# Side-chain replacements in a minibinder against twinfilin-2

The starting design was a helical minibinder of 93 residues, modelled with its first two helices against an ADF-H domain of mouse twinfilin-2. All structures were computed, and the effect of each sequence change was judged from a prediction of the interface, not from measurement.

Target sequence: GLAFPLQPEAQRALQQLKQKTVNYIQLKLDLERETIELVHTEPTNVAQLPSRIPRDAARYHFFLYKHTHEGDALESVVFIYSMPGYKCSIKERMLYSSCKSRLLDSVEQDFQLEIAKKIEIGDGAELTAEFLYDEVH

Starting design: SSFAGLSPEELEKKYFEQLDEAFDNFKKSHKDADPRFFRKIYDVLESKDGLSDEEKIEKALSLLKDDKSFDPNAVILYMQNIMQITKEYEAAQ

Co-folded model of the target and the binder:
Amino acid sequence: GLAFPLQPEAQRALQQLKQKTVNYIQLKLDLERETIELVHTEPTNVAQLPSRIPRDAARYHFFLYKHTHEGDALESVVFIYSMPGYKCSIKERMLYSSCKSRLLDSVEQDFQLEIAKKIEIGDGAELTAEFLYDEVH
Amino acid sequence: SSFAGLSPEELEKKYFEQLDEAFDNFKKSHKDADPRFFRKIYDVLESKDGLSDEEKIEKALSLLKDDKSFDPNAVILYMQNIMQITKEYEAAQ
């Protein structure tokens, strides 16, 4: 199980992603409460994705990426871990790293979400349409 | 030092790469450990209580003494490694 438990709103958001009724989830760790909390589920397209990445805080993101491969329209869940370098403490960085794999295991096992790609970035500008296409294909 | 001659951006990138690598190596033997115990190590490392490096290691080991999921020797080596990487980074700034 998770050492930092998913809060109920985060659990509901993951169920909604499985049902494809939301297309984007942002999660954070609350280091004081030792929980994984929902930040928001604002509808997000590829052009907006860079703007969702904070410049001064780490976050986990799940994005339903709509793309085409060999003529077929596909929808793939992409996991993004964003960590803005020196603007986060060592403790924050290491706790996000240590919670990440357990979160992904829970998402796949408990919510039956298949994660097509796991991406790590420092700056939202990295998340271009070309980058996402190349990462998934 | 491997930090010598780097731009500020390259220096920071290398610093966090070395911290990440050290943590990845440490957690290979502790992959089932509760992240809250990793937190205890980082709380000690970040503390402002005037402790020497050796005193910080002793404090971390005391906080973890009843948790058999942590190898004390691995904790010592990890903390020594993190503190050394940080000193080298600070000296290169």

The binder's Leu19, Phe23, Phe38 and Tyr42 covered a helical stretch of the target from Ile90 to Ser98. Around them, binder Asp20 and Asp43 formed salt bridges with target Arg93 and Lys91, while binder Arg36 and Arg39 both paired with target Glu34. Each round altered the working design, meaning the best sequence so far.

## Round 1

Asp20 to Tyr removed the first helix's salt bridge to target Arg93. Pro35 to Tyr changed a second-helix residue lying against target Ala3, Ser98, Cys99 and Arg102. Computed binding went down. No reliable pose emerged, possibly because of the lost charge or crowding at position 35.

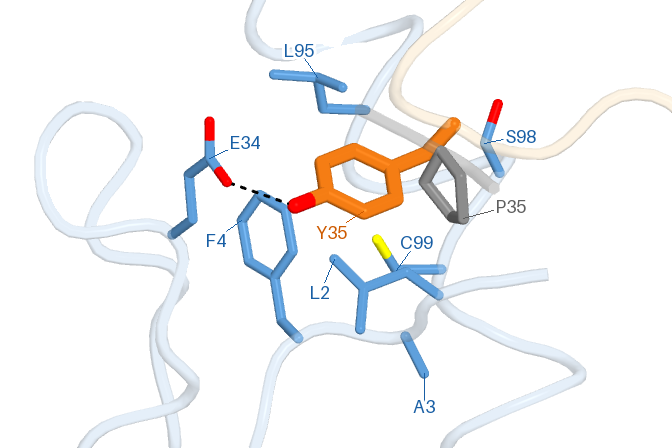
Pro35 to Tyr near target Ala3, Phe4 and Ser98, with the old side chain gray, the new one orange and target residues blue. Throughout, dashed lines are the polar contacts of just the one model drawn; the text follows the consensus of the predictions, so the two can differ.

## Round 2

Glu12 to Ile was paired with Pro35 to Phe. Glu12, in the first helix, had touched target Tyr86 and hydrogen-bonded to its backbone. The variant ranked lower. Its placement was uncertain, though a second setback with a ring at position 35 hinted at limited room there.

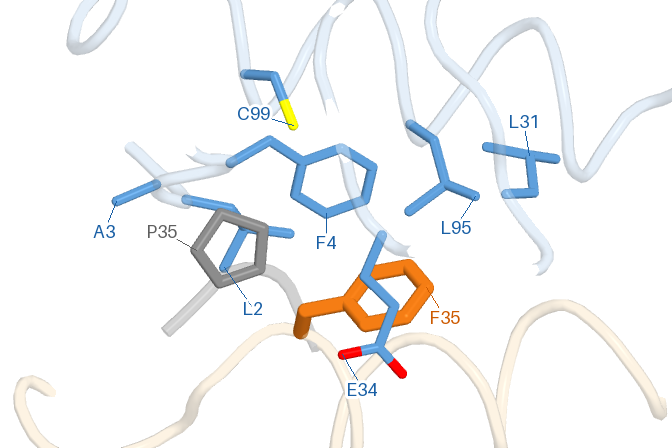
Pro35 to Phe near target Ala3, Phe4 and Cys99.

## Round 3

Phe38 to Tyr added a hydroxyl to a second-helix ring resting on target Ser98, and Lys68 to Ala shortened a loop residue without lasting target contact. The prediction was essentially unchanged, and neither was kept. Tyr38 still met Ser98, suggesting that either ring suited the site.

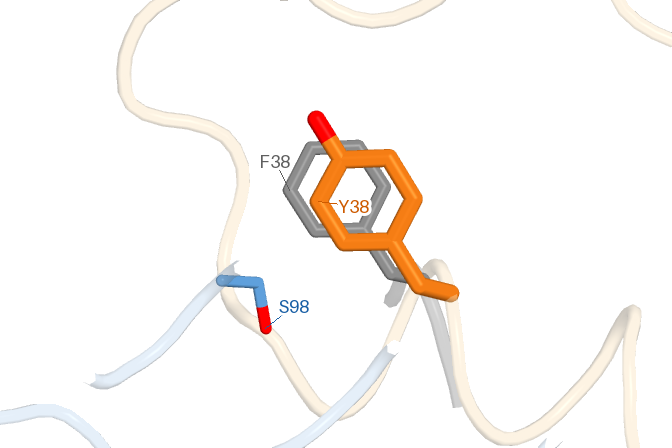
Phe38 to Tyr beside target Ser98.

## Round 4

Pro35 to Ala came with Glu46 to Asn, in the second helix, where the glutamate had touched target Lys91 and hydrogen-bonded to its backbone. The pair was predicted to weaken binding greatly. No dependable pose remained; the shorter, neutral asparagine may have served that backbone poorly.

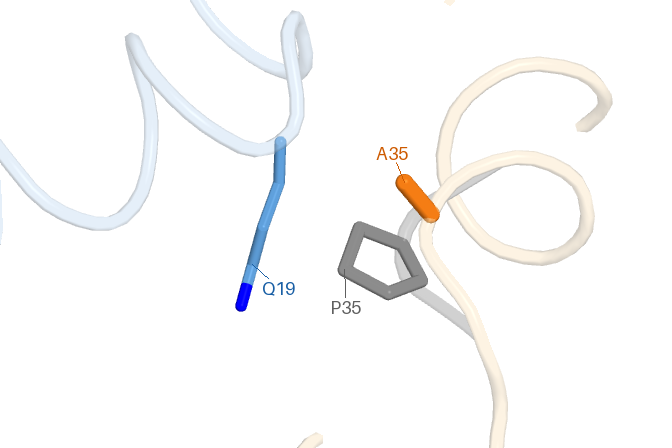
Pro35 to Ala near target Gln19, with the old binder laid onto the new pose.

## Round 5

This round combined Phe16 to Leu, Pro35 to Val, Arg36 to His and Asp43 to Glu. Phe16, in the first helix, had lain against target Gly85, Tyr86 and Arg93; Arg36 had met target Phe4 and Glu34, and Asp43 target Lys91. The variant came out behind in the prediction. Without a clear pose, no single replacement could be blamed.

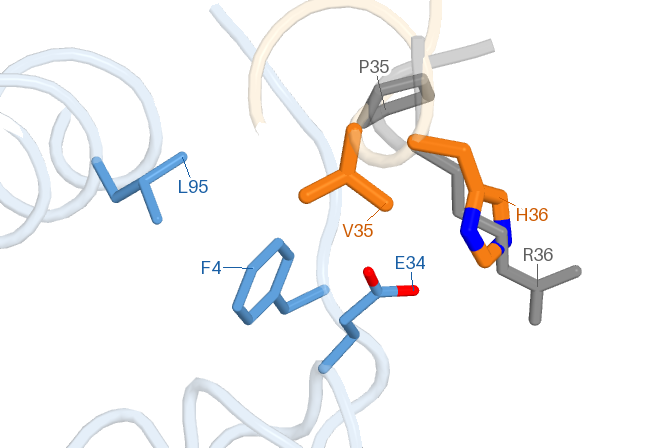
Pro35 to Val and Arg36 to His near target Phe4, Glu34 and Leu95, with the old binder overlaid on the new pose.

## Round 6

Phe16 to His altered the ring beside target Tyr86, and Arg36 to Tyr removed a positive charge beside target Glu34. Computed binding went down sharply. The binder could not be placed reliably, perhaps in part because tyrosine cannot form arginine's salt bridge.

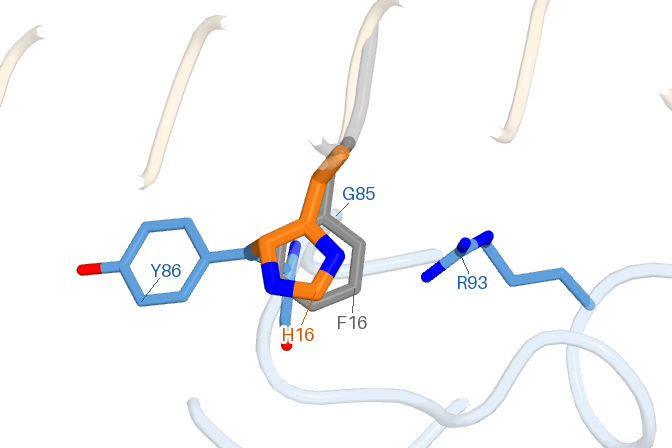
Phe16 to His near target Gly85, Tyr86 and Arg93, with the old binder overlaid on the new pose.

## Round 7

Tyr15 to Leu and Tyr78 to Ile, in the first and fourth helices, replaced rings that only grazed target Ile90 and Met94, respectively. The change was expected to reduce affinity. The pose became uncertain, which such marginal contacts did not explain.

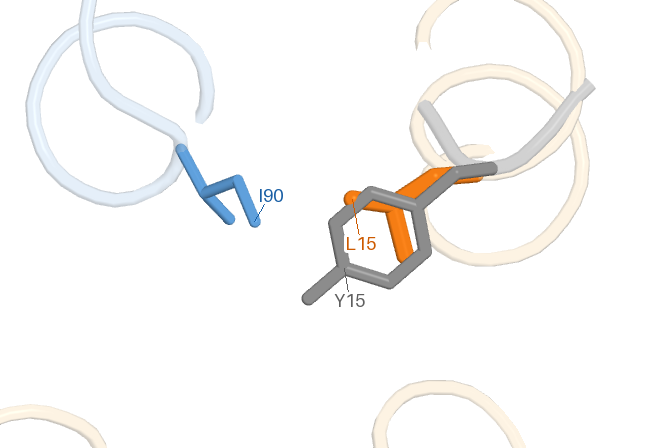
Tyr15 to Leu near target Ile90, with the old binder overlaid on the new pose.

## Round 8

Leu19 to Val shortened the first-helix side chain on target Ile90. Arg39 to Ser removed a second-helix arginine that had paired with target Glu34, touched Leu95 and bonded to the Leu31 backbone, close to the like charge of Lys91. The variant ranked about level, so the starting design stayed.

Val19 still reached Ile90, and Ser39 touched Leu95 and hydrogen-bonded to Lys91. Binder Lys27 and Tyr78 gained contacts with target Ser97 and Met94, while binder Glu46 let go of Lys91. Gains and losses may have cancelled.

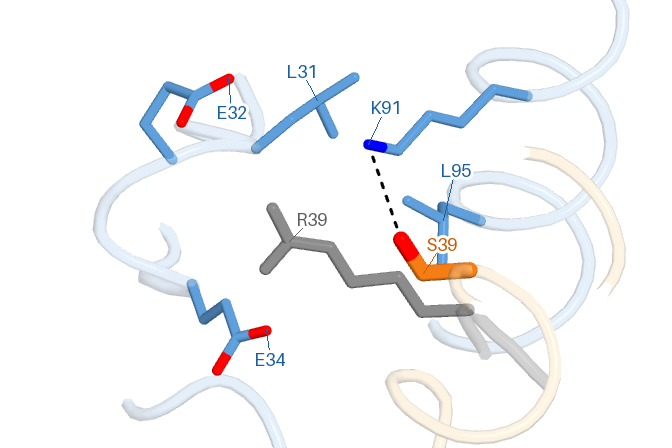
Arg39 to Ser among target Leu31, Glu34, Lys91 and Leu95.

## Round 9

Phe16 to Glu put an acid where a ring had met target Tyr86 and Arg93, and Arg39 to His replaced a partner of target Glu34. The design ranked far lower and had no trustworthy pose. Lost aromatic packing and lost charge pairing could both have contributed.

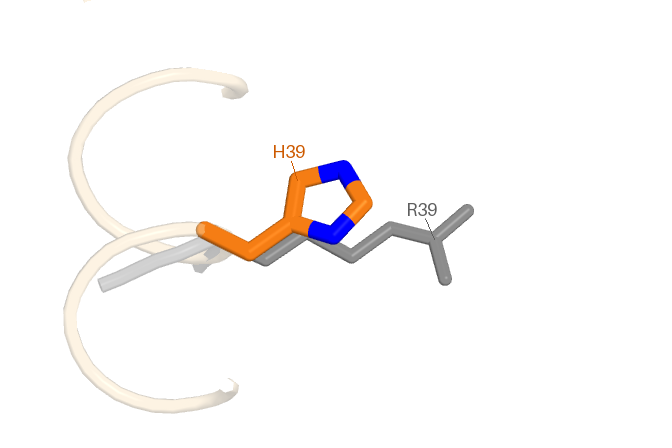
Arg39 to His, with the old binder overlaid on the new pose and no target residue near enough to draw.

## Round 10

The replacements were Phe23 to Leu, Asp24 to Gln, Ala33 to Tyr and Asp43 to Tyr. In the first helix, Phe23 had covered target Met94, Ser97 and Ser98, and Asp24 had brushed Ser97. The loop backbone at Ala33 had bonded to target Arg102, and Asp43 had paired with target Lys91. Computed binding fell steeply. No pose was convincing, plausibly because a central ring and a salt bridge disappeared together.

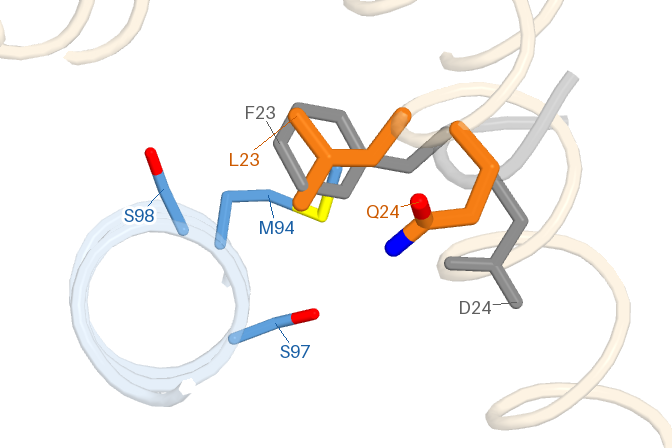
Phe23 to Leu and Asp24 to Gln near target Met94, Ser97 and Ser98.

## Round 11

Phe38 to Tyr, over target Ser98, was combined with Arg39 to Lys, beside target Leu31, Glu34 and Leu95. The pair was predicted to strengthen binding greatly and entered the working design.

Lys39 kept the Glu34 salt bridge and Leu95 contact, lost the Leu31 hydrogen bond and remained near target Lys91. Tyr38 stayed on Ser98, and binder Pro35 gained target Phe4. Both features had also appeared in round 3 without benefit, so the slimmer lysine may have fitted better, although it was never tested alone.

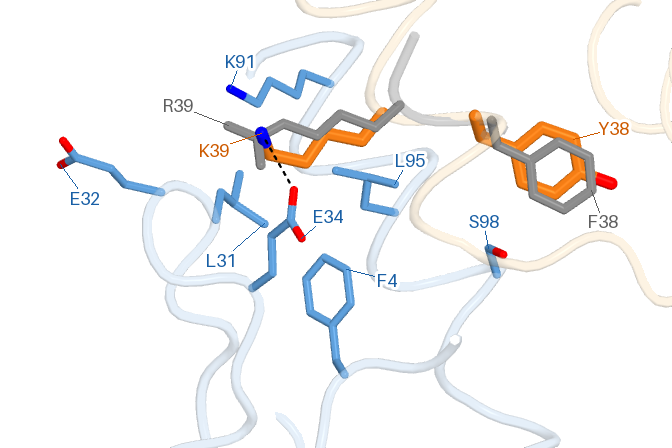
Arg39 to Lys and Phe38 to Tyr near target Glu34, Lys91, Leu95 and Ser98.

## Round 12

Phe16 to Tyr and Pro35 to Ala were joined by Leu63 to Lys and Asn81 to Gln. Phe16 had touched target Gly85, Tyr86 and Arg93, and Pro35 target Phe4, Ser98, Cys99 and Arg102. The other two, in the third and fourth helices, had no persistent target contact. The variant came out ahead in the prediction, and all four were carried forward.

Tyr16 stayed against Arg93 and hydrogen-bonded to the backbone of target Cys88, while Ala35 touched only Phe4. The backbone bond to Arg102 passed from binder Asp32 and Ala33 to Lys31. The added hydroxyl may have helped, but its share could not be separated. Alanine's acceptance here cast suspicion on Asn46 in round 4.

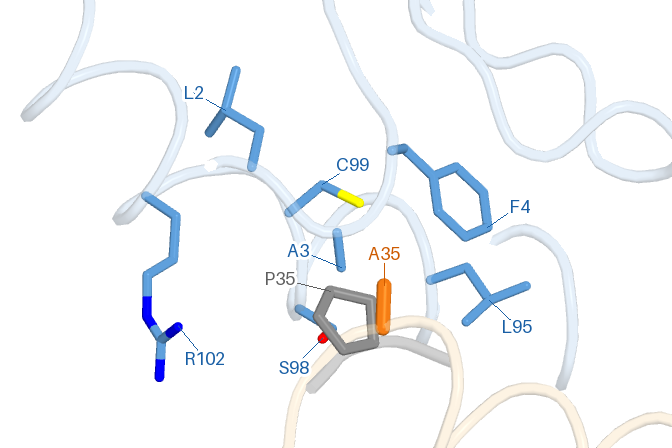
Pro35 to Ala near target Phe4, Ser98, Cys99 and Arg102.

## Round 13

Tyr16 to Gln removed the ring contacting target Cys88 and Arg93, and Lys39 to Leu removed a charge paired with target Glu34. The variant ranked below the working design. The pose shifted: Gln16 only skimmed the target, Leu39 packed without a salt bridge, and binder Asp20 and Phe23 lost target Arg93 and Met94. Either replacement might have loosened the fit.

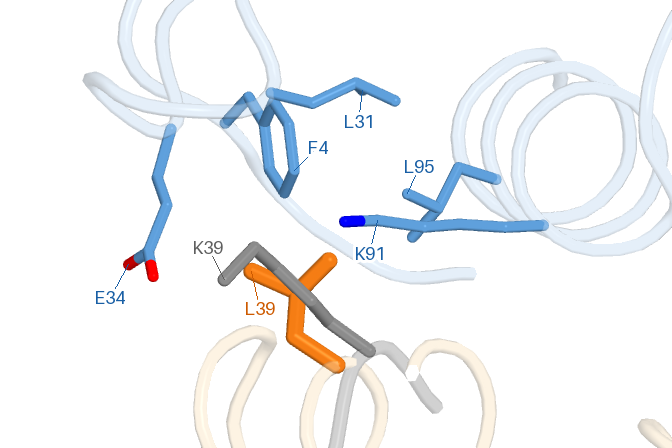
Lys39 to Leu near target Glu34, Lys91 and Leu95.

## Round 14

Arg36 to Tyr was paired with Glu46 to Thr. Arg36 had engaged target Ala3, Phe4 and Glu34, while Glu46 had hydrogen-bonded to target Ser89 and the backbone of Ile90 and Lys91. A large reduction in affinity was expected. No reliable pose survived, perhaps because the second helix lost polar anchors at both ends.

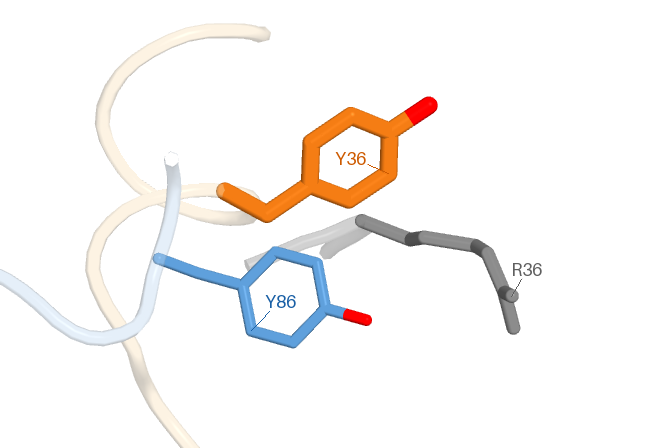
Arg36 to Tyr near target Tyr86, with the old binder overlaid on the new pose.

## Round 15

Asp24 to Glu and Ala74 to Gly changed residues in the first and fourth helices, neither in steady contact with the target. Computed binding went up slightly, and both were kept. Neither new residue made a lasting contact, and binder Glu46 lost its bond to target Ser89, so the contacts left the gain unexplained.

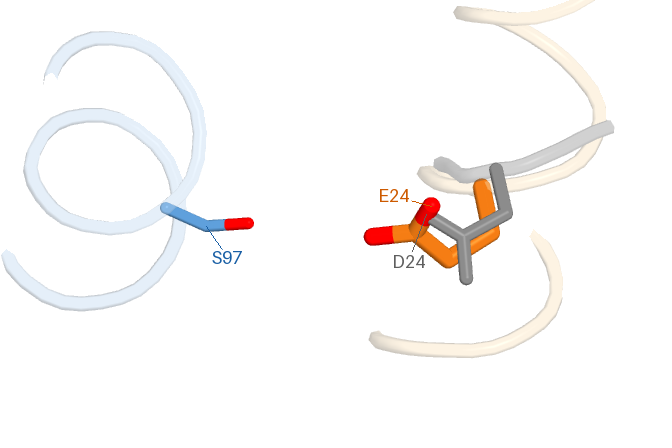
Asp24 to Glu near target Ser97.

## Round 16

Tyr16 to Lys replaced the ring meeting target Tyr86, Cys88 and Arg93, and Glu46 to Asn shortened the residue bonded to the target's Lys91 backbone. The variant came out far behind in the prediction. Its pose was uncertain; a positive charge beside Arg93 and reduced reach at position 46 were both plausible causes.

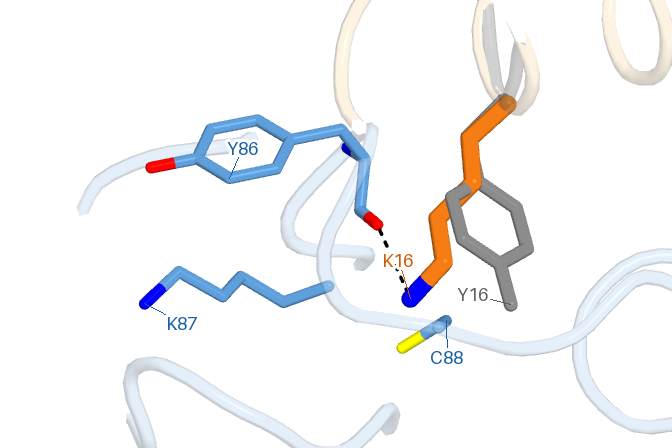
Tyr16 to Lys near target Tyr86, Lys87 and Cys88, with the old binder overlaid on the new pose.

## The final design and the target's preferences

The best design was that of round 15, which also carried the replacements of rounds 11 and 12. It ranked far higher than the start, with moderate confidence in its predicted interface.

Final design: SSFAGLSPEELEKKYYEQLDEAFENFKKSHKDADARFYKKIYDVLESKDGLSDEEKIEKALSKLKDDKSFDPNGVILYMQQIMQITKEYEAAQ

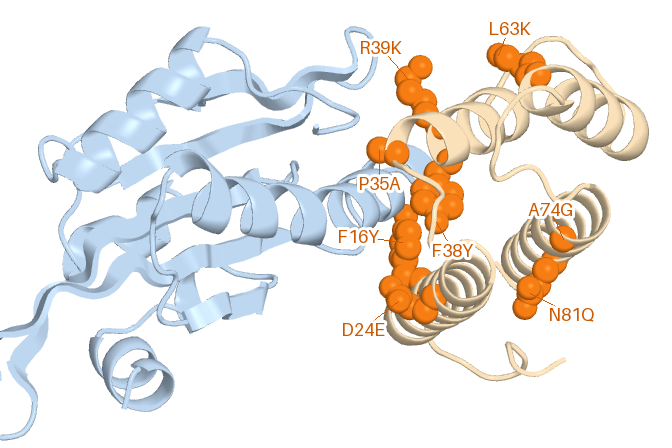
The final complex, with the target pale blue, the binder pale orange and side chains that differ from the start as orange spheres.

The predictions favored two binder helices presenting a nonpolar and aromatic center: leucine or valine at 19 against target Ile90, and rings at 23, 38 and 42 over target Met94, Leu95 and Ser98. At the edges, they favored tyrosine at 16, which both packed and reached the target backbone, and a compact alanine or proline at 35. Complementary charges completed the interface, with binder Arg36 and Lys39 at target Glu34, Asp20 at target Arg93, and Asp43 and Glu46 at target Lys91. Serine was also tolerated at 39.

The predictions disfavored variants with bulky rings at 35, residues other than phenylalanine or tyrosine at 16, or replacements of Arg36 or Glu46. Because every round combined changes, these preferences remained inferences about the individual positions.